User: What is the target, and where does the binder sit on it?

Expert: It is an Ecp2 effector protein-like domain-containing protein from the fungal family Mycosphaerellaceae, possibly just one domain of it. The site is an exposed strand edge and the surrounding loops.

User: Here is the target sequence: MHFTGAAVLGLLPALSLATPFPQNAGNSPGSNMCDASTFNNGKTYNIQQAPVSDCRALIASVDRQATFSLNHSWARPYTKNQCAFSVRVIAGSKPGLVGGADIVDLVTDSIKNFQESGKISCRGQYGQVVSAEGEVDCNALGGDRVRVEWILASSAYNPPN

And here is the starting design, a 63-residue minibinder: RYQAIDVSGLPLTRAEIAEGERLLEAVERAPNVVLTRRQFIILETYVEIRRRAARGESVEIVQ

Predicted structure:
């Protein structure tokens, strides 16, 4: 019956398609161990893509206050459905540090930079998909620096050595 | 960016020293160790205490 709700709701769908989401505006600082990263579109390197919806669910599951101690072997700190974040030290001291806030930033920026339309299921459903990789300098245990490589990809993708 | 916590003035209890030893062993042995904020502070402080001791400097331990 009532007049007011319908008009307001009719505007929101259009804005959600056109409006950049201020994904970083409300986030508290967390564990931050890394500098600015490079970003490469994973599609260029045949890195299997993940549904963006699963990667956003991964972001929501991250403990921003946690710190991950890493060596030169591939680690997978987070996997959510078909989306996984993998990381390793590639140069410097073996106990490298990556924070939960770093992971959120890397995944968020990968989505912003590289999401595209693609198949999200073997049954032909379509949606937004993404994969990415990069390198970044991070702290090591005890104040040294390391170079870290990371990959955002399908949970079925095995990072190469 | 680098979030080094200045731990040089923070004493550790005996329990925290033991936890720091355990965490350091884990970090050196395993490819991926998740640390809470408290565990990270203890580990960084413990590593600094060991560095100072290796240089012959005094360290503070709280009972």
């Amino acid at each position: 019956m009532h007049f007011t709700g319908a008009a307001v709701l009719g505007l929101l769908p259009a804005l959600s398609l056109a409006t950049p989401f201020p994904q970083n505006a409300g986030n508290s600082p967390g564990s931050n161990m890394c500098d600015a990263s490079t970003f490469n579109n994973g599609k260029t390197y045949n890195i299997q893509q993940a549904p963006v919806s699963d990667c956003r669910a991964l972001i929501a599951s991250v403990d921003r206050q946690a710190t991950f101690s890493l060596n030169h072997s591939w680690a997978r700190p987070y996997t959510k459905n078909q989306c996984a974040f993998s990381v390793r030290v590639i140069a410097g001291s073996k106990p490298g540090l990556v924070g939960g806030a770093d992971i959120v930033d890397l995944v968020t920026d990968s989505i912003k930079n590289f999401q595209e339309s693609g198949k999200i299921s073997c049954r032909g459903q379509y949606g937004q998909v993404v994969s990415a990789e990069g390198e970044v300098d991070c702290n090591a245990l005890g104040g040294d620096r390391v170079r870290v490589e990371w990959i955002l990809a399908s949970s079925a993708y095995n990072p190469p050595n | 960016r680098y979030q080094a916590i200045d731990v040089s003035g923070l004493p550790l209890t005996r329990a925290e020293i033991a936890e720091g030893e355990r965490l350091l062993e884990a970090v050196e042995r395993a490819p991926n160790v998740v640390l809470t904020r408290r565990q990270f502070i203890i580990l960084e402080t413990y590593v600094e205490i060991r560095r100072r001791a290796a240089r012959g400097e005094s360290v503070e331990i709280v009972q």

How do they fit together?

Expert: All structures and outcomes here are computed, so a change in binding means a change in a predicted score for the interface, with no lab measurement behind it.

The binder's strand pairs with the target's through backbone hydrogen bonds, from binder P31, V33 and L35 to target N71, S69 and T67, respectively. In the binder's first helix, V27 rests on target S69 and P95. In its second, F40 meets target M33, T67 and L97, while L43 and V47 cover target L141. This design is the first reference, the running best on which each variant is built and against which it is compared.

User: What does Y2→R/Q3→E do to the binder?

Expert: The pair is predicted to be neutral. Y2 lies against target N139, whereas arginine only grazes target N32 through D35. Q3 touches target N32, but glutamate finds no lasting partner. These tail contacts seem dispensable, and the reference is unchanged.

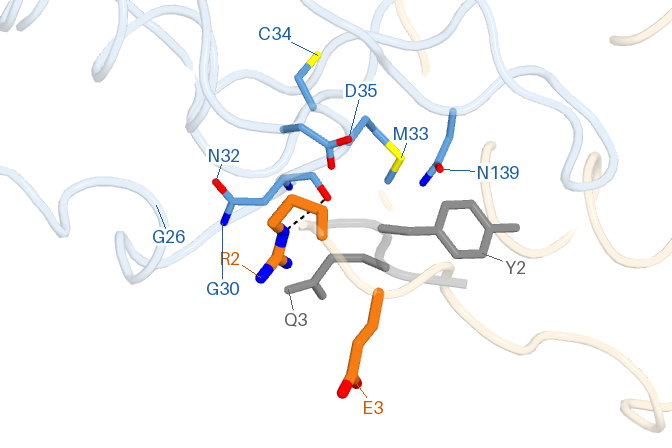
Binder Y2→R/Q3→E near target N32 to D35 and N139, with old side chains gray, new ones orange and target residues blue. The close-ups each come from a single predicted structure, whose polar contacts are dashed; the text goes by what most predictions agree on, which may be fewer bonds.

User: And R1→V/V27→Q?

Expert: This variant scores far below the reference and is dropped. Originally R1 only brushes target N32 through D35, while V27 sits against target S69 and P95. The variant cannot be placed on the target with confidence, so there are no new contacts to read. A longer, polar glutamine may fit poorly in the valine's spot, but the two substitutions are not separated.

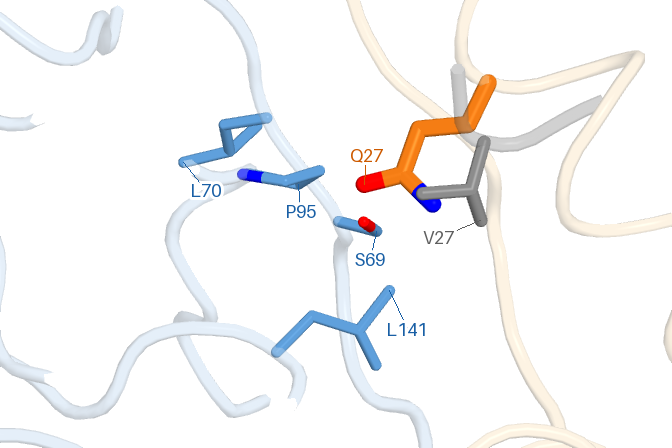
Binder V27→Q with target S69, L70, P95 and L141.

User: What happens with V34→K?

Expert: It is predicted to boost binding. Valine, on the binder's strand, touches target F68. Lysine keeps that contact, adds target A66 and forms a salt bridge with target D63 as the binder adjusts its position. The likely advantage is that its hydrocarbon stem covers nonpolar surface while its positive tip reaches the acid. This variant becomes the reference.

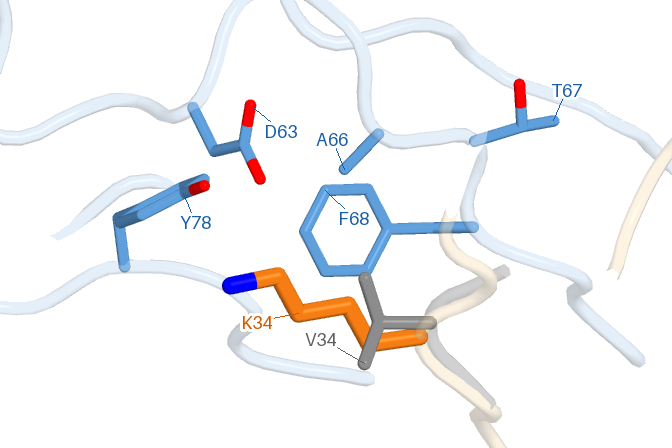
Binder V34→K with target D63, A66, T67, F68 and Y78.

User: How does R37→H compare?

Expert: It scores level with the reference. The binder moves, but arginine and histidine alike only skim target Q65 from the second helix, so there is apparently little to lose. R37 stays.

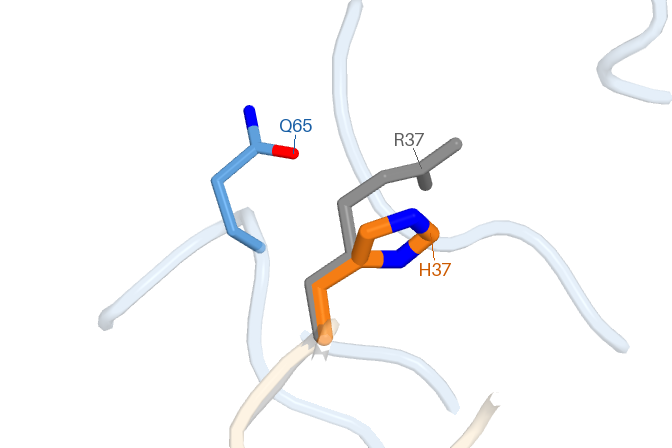
Binder R37→H beside target Q65.

User: What about R1→A/K34→D?

Expert: That combination is predicted to be strongly deleterious, and the reference stands. Neither residue at binder position 1 holds a steady contact. At 34, aspartate still touches target F68 in a shifted complex, but the A66 contact and the D63 salt bridge disappear. Putting a short acid near another acid is the likelier cause, although a contribution from R1→A cannot be excluded.

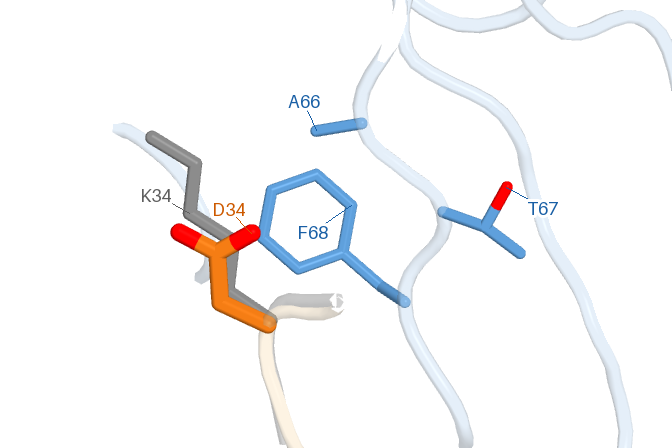
Binder K34→D near target A66, T67 and F68, with the old binder overlaid on the new pose.

User: What is the outcome of E48→D?

Expert: The score is essentially unchanged. Neither acid engages the target from this spot in the second helix. The binder resettles and its E44 gains a hydrogen bond to the backbone of target G142, but that brings no evident benefit, and the substitution is not kept.

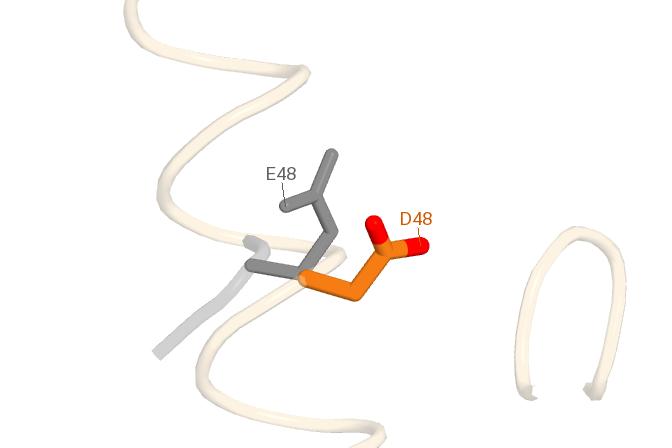
Binder E48→D, with no target residue close enough to show.

User: And L24→I, in the first helix?

Expert: It is predicted to be harmless, with no gain to carry forward. Both isomers make only glancing contact with target L141. Despite some movement of the binder, the branching of so peripheral a side chain seems unimportant.

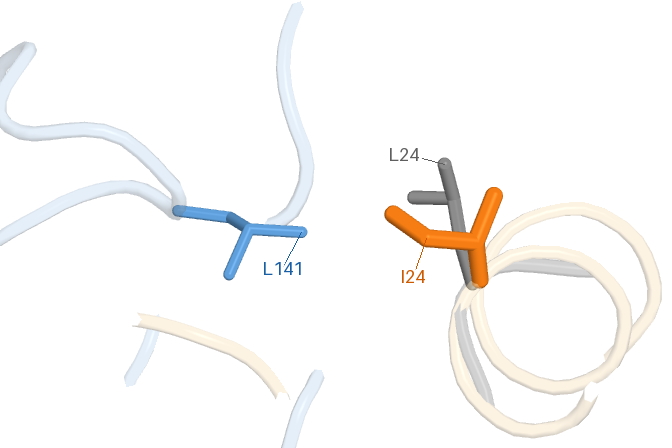
Binder L24→I near target L141.

User: How does N32→V/F40→H fare?

Expert: It is superior by the score and becomes the reference, retaining K34. On the binder's strand, asparagine touches target A75, whereas valine reaches F68 and L70 as well. Histidine at 40 keeps the phenylalanine's contacts with target M33 and T67 but loses L97. The binder also shifts, and its E44 hydrogen bonds to the backbone of target G142.

Valine favors strands and suits that nonpolar patch, which makes it a plausible source of the gain. Neither substitution is tested alone, though, so the credit belongs to the pair.

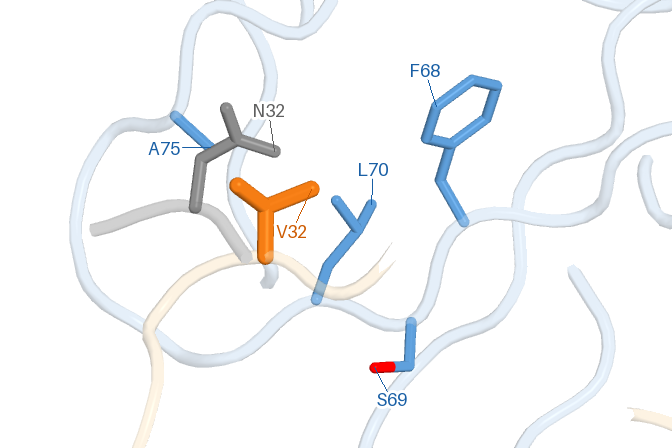
Binder N32→V with target F68, S69, L70 and A75.

User: What does L35→A/H40→R do?

Expert: It is predicted to diminish binding greatly, so it is discarded. Alanine preserves the leucine's backbone hydrogen bond with target T67. Arginine, like histidine, touches target M33 and T67, and even adds a hydrogen bond to T67. However, the binder is repositioned and its E44 loses the bond to target G142.

These contacts hardly explain so large a drop. Leucine may brace the binder's strand, or a long, charged arginine may sit poorly where the rings of phenylalanine and histidine fit.

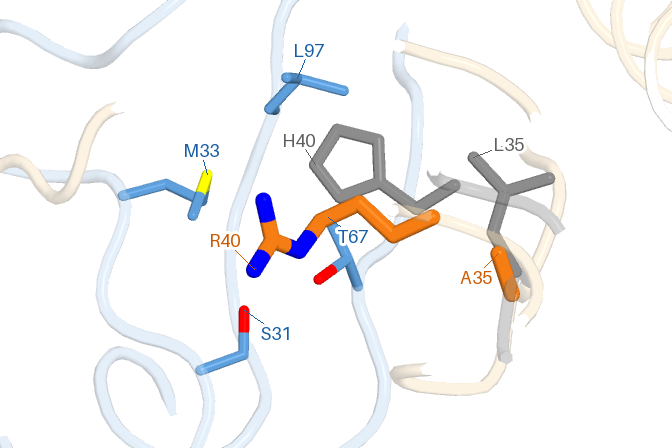
Binder L35→A/H40→R with target S31, M33, T67 and L97.

User: What comes of L10→G?

Expert: The prediction is neutral. This binder loop position has no persistent target contact with or without its side chain, which probably explains the indifference. The reference keeps leucine.

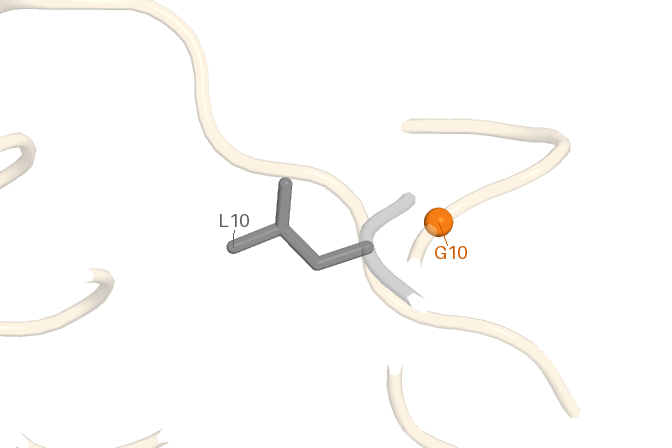
Binder L10→G, with the old binder overlaid on the new pose and no target residue close enough to show.

User: And G9→E/E48→D?

Expert: Together they score about the same as the reference, which remains in place. The binder's placement changes, yet neither loop position 9 nor helix position 48 holds on to the target before or after. The added charge appears to have no partner there.

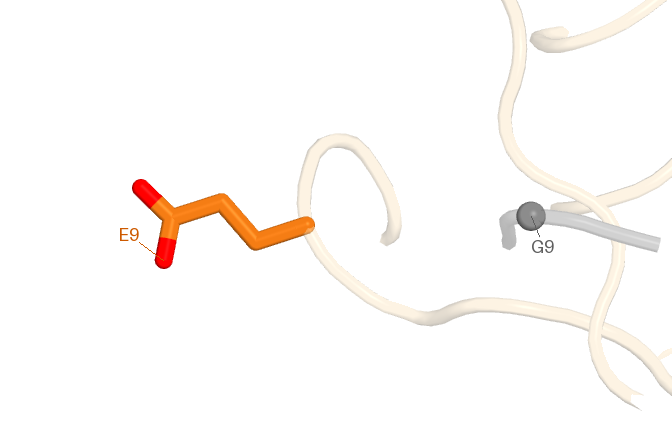
Binder G9→E, with the old binder overlaid on the new pose and no target residue close enough to show.

User: What is the effect of E28→L?

Expert: It is neither superior nor inferior by the score, and is not adopted. Glutamate makes no steady contact, and leucine just brushes target P95. As the binder shifts, its Y2 meets target N139 and R145 and its Q3 forms a backbone hydrogen bond with N139, while its V32 loses target L70. These changes may cancel, or each may matter little.

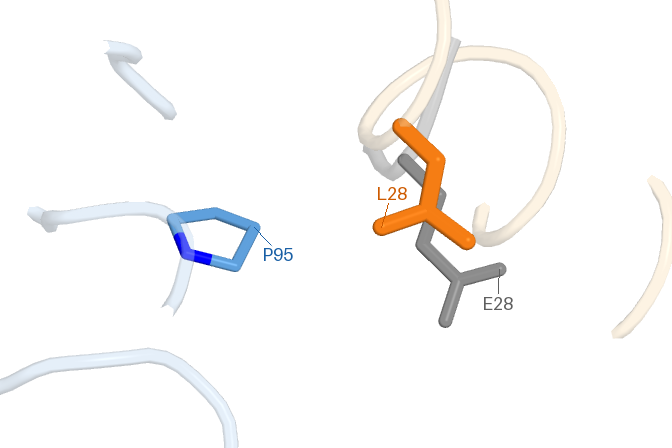
Binder E28→L beside target P95.

User: How about R37→N?

Expert: This is predicted to be neutral, so arginine stays. Asparagine grazes target Q65 just as arginine and histidine do, suggesting a tolerant position at the rim. Binder V32 slips away from target L70 as the complex rearranges, without apparent cost.

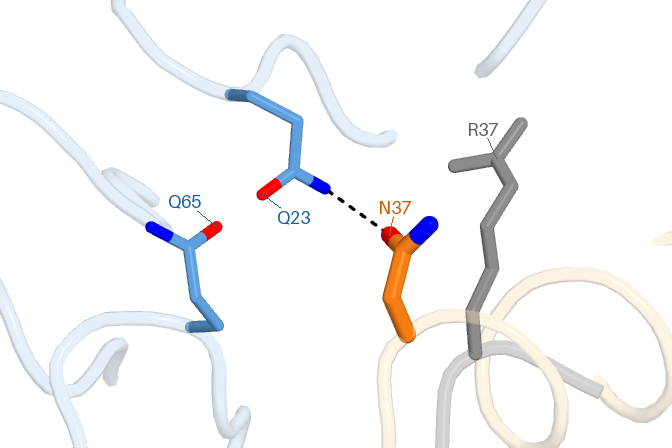
Binder R37→N near target Q23 and Q65.

User: Where does E48→Q land?

Expert: It scores on a par with the reference and is left out. Unlike glutamate, which has no steady partner, glutamine hydrogen bonds to the backbone of target G142 in an adjusted complex. Binder E44 and R51 already reach that backbone in the reference, so another bond may add little.

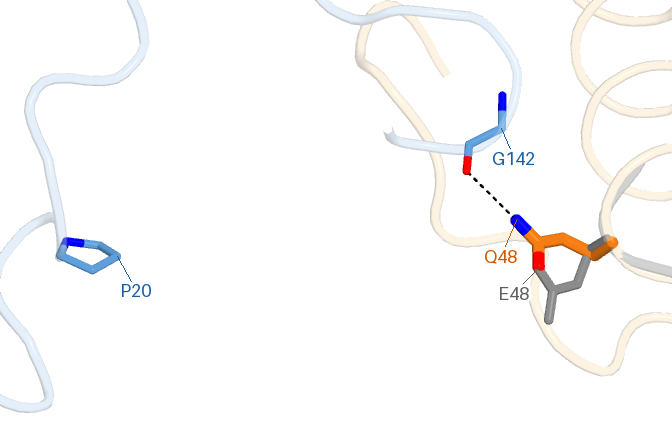
Binder E48→Q with target P20 and G142.

User: What does V27→A do?

Expert: It is predicted to be harmless, though not helpful, and valine is retained. Alanine keeps the contact with target P95 and gives up S69, while the binder moves so that its P31 meets target A75. A small nonpolar side chain seems sufficient. That fits the idea that glutamine is too long or too polar here, without proving it.

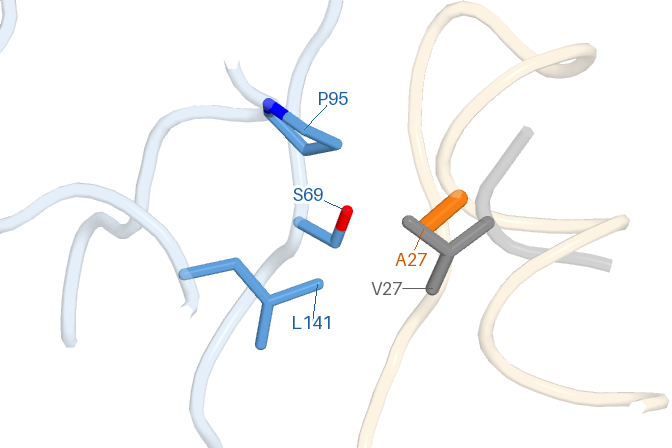
Binder V27→A with target S69, P95 and L141.

User: And R51→K?

Expert: Its predicted effect is neutral. Both side chains hydrogen bond to the backbone of target G142. Arginine also lies near the positive charge of target K94, an encounter that disappears with lysine as the binder resettles. Any repulsion thus appears mild, and R51 stays.

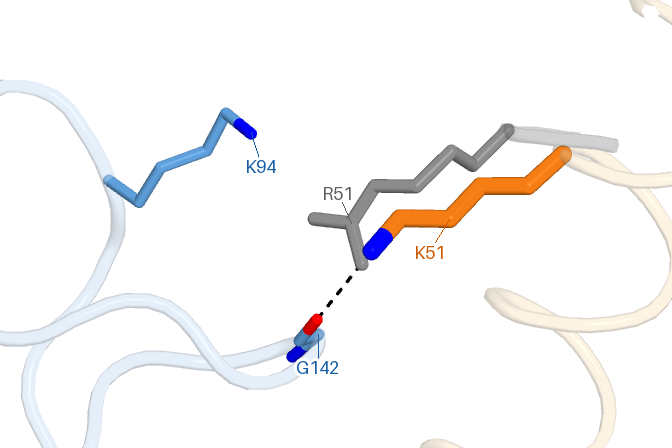
Binder R51→K with target K94 and G142.

User: Which design is best overall?

Expert: The one carrying N32→V/V34→K/F40→H. It scores far above the start and its interface is predicted with confidence, although whether it really binds is unknown.

Its sequence is: RYQAIDVSGLPLTRAEIAEGERLLEAVERAPVVKLTRRQHIILETYVEIRRRAARGESVEIVQ

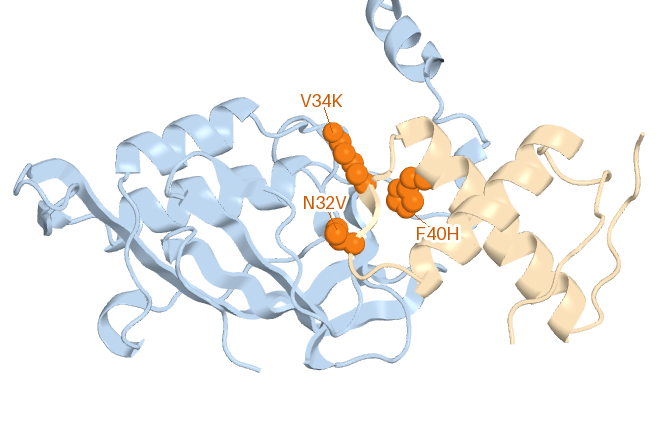
The final complex, with the target pale blue, the binder pale orange and side chains that differ from the start as orange spheres.

User: So what does this target want from a binder?

Expert: The predictions favor a strand paired with target T67, S69 and N71 through the backbone of binder positions 35, 33 and 31. The clearest side-chain preference is at binder 34, for a long, positive residue that lies across target A66 and F68 and reaches D63. Valine at binder 32, facing target F68, L70 and A75, is favored together with histidine at 40, facing target M33 and T67.

On the binder's helices, position 27 suits a small nonpolar residue against target P95. Hydrophobic I41 meets target F21, and L43 and V47 cover target L141, though none of these is varied. Binder E44 and R51 hydrogen bond to target G142, with lysine serving equally well at 51.

The changes to avoid are an acid at binder 34 and glutamine at 27, each seen only alongside replacement of R1, and alanine at 35 combined with arginine at 40. Extra contacts from the binder's tail or position 48 bring no predicted gain.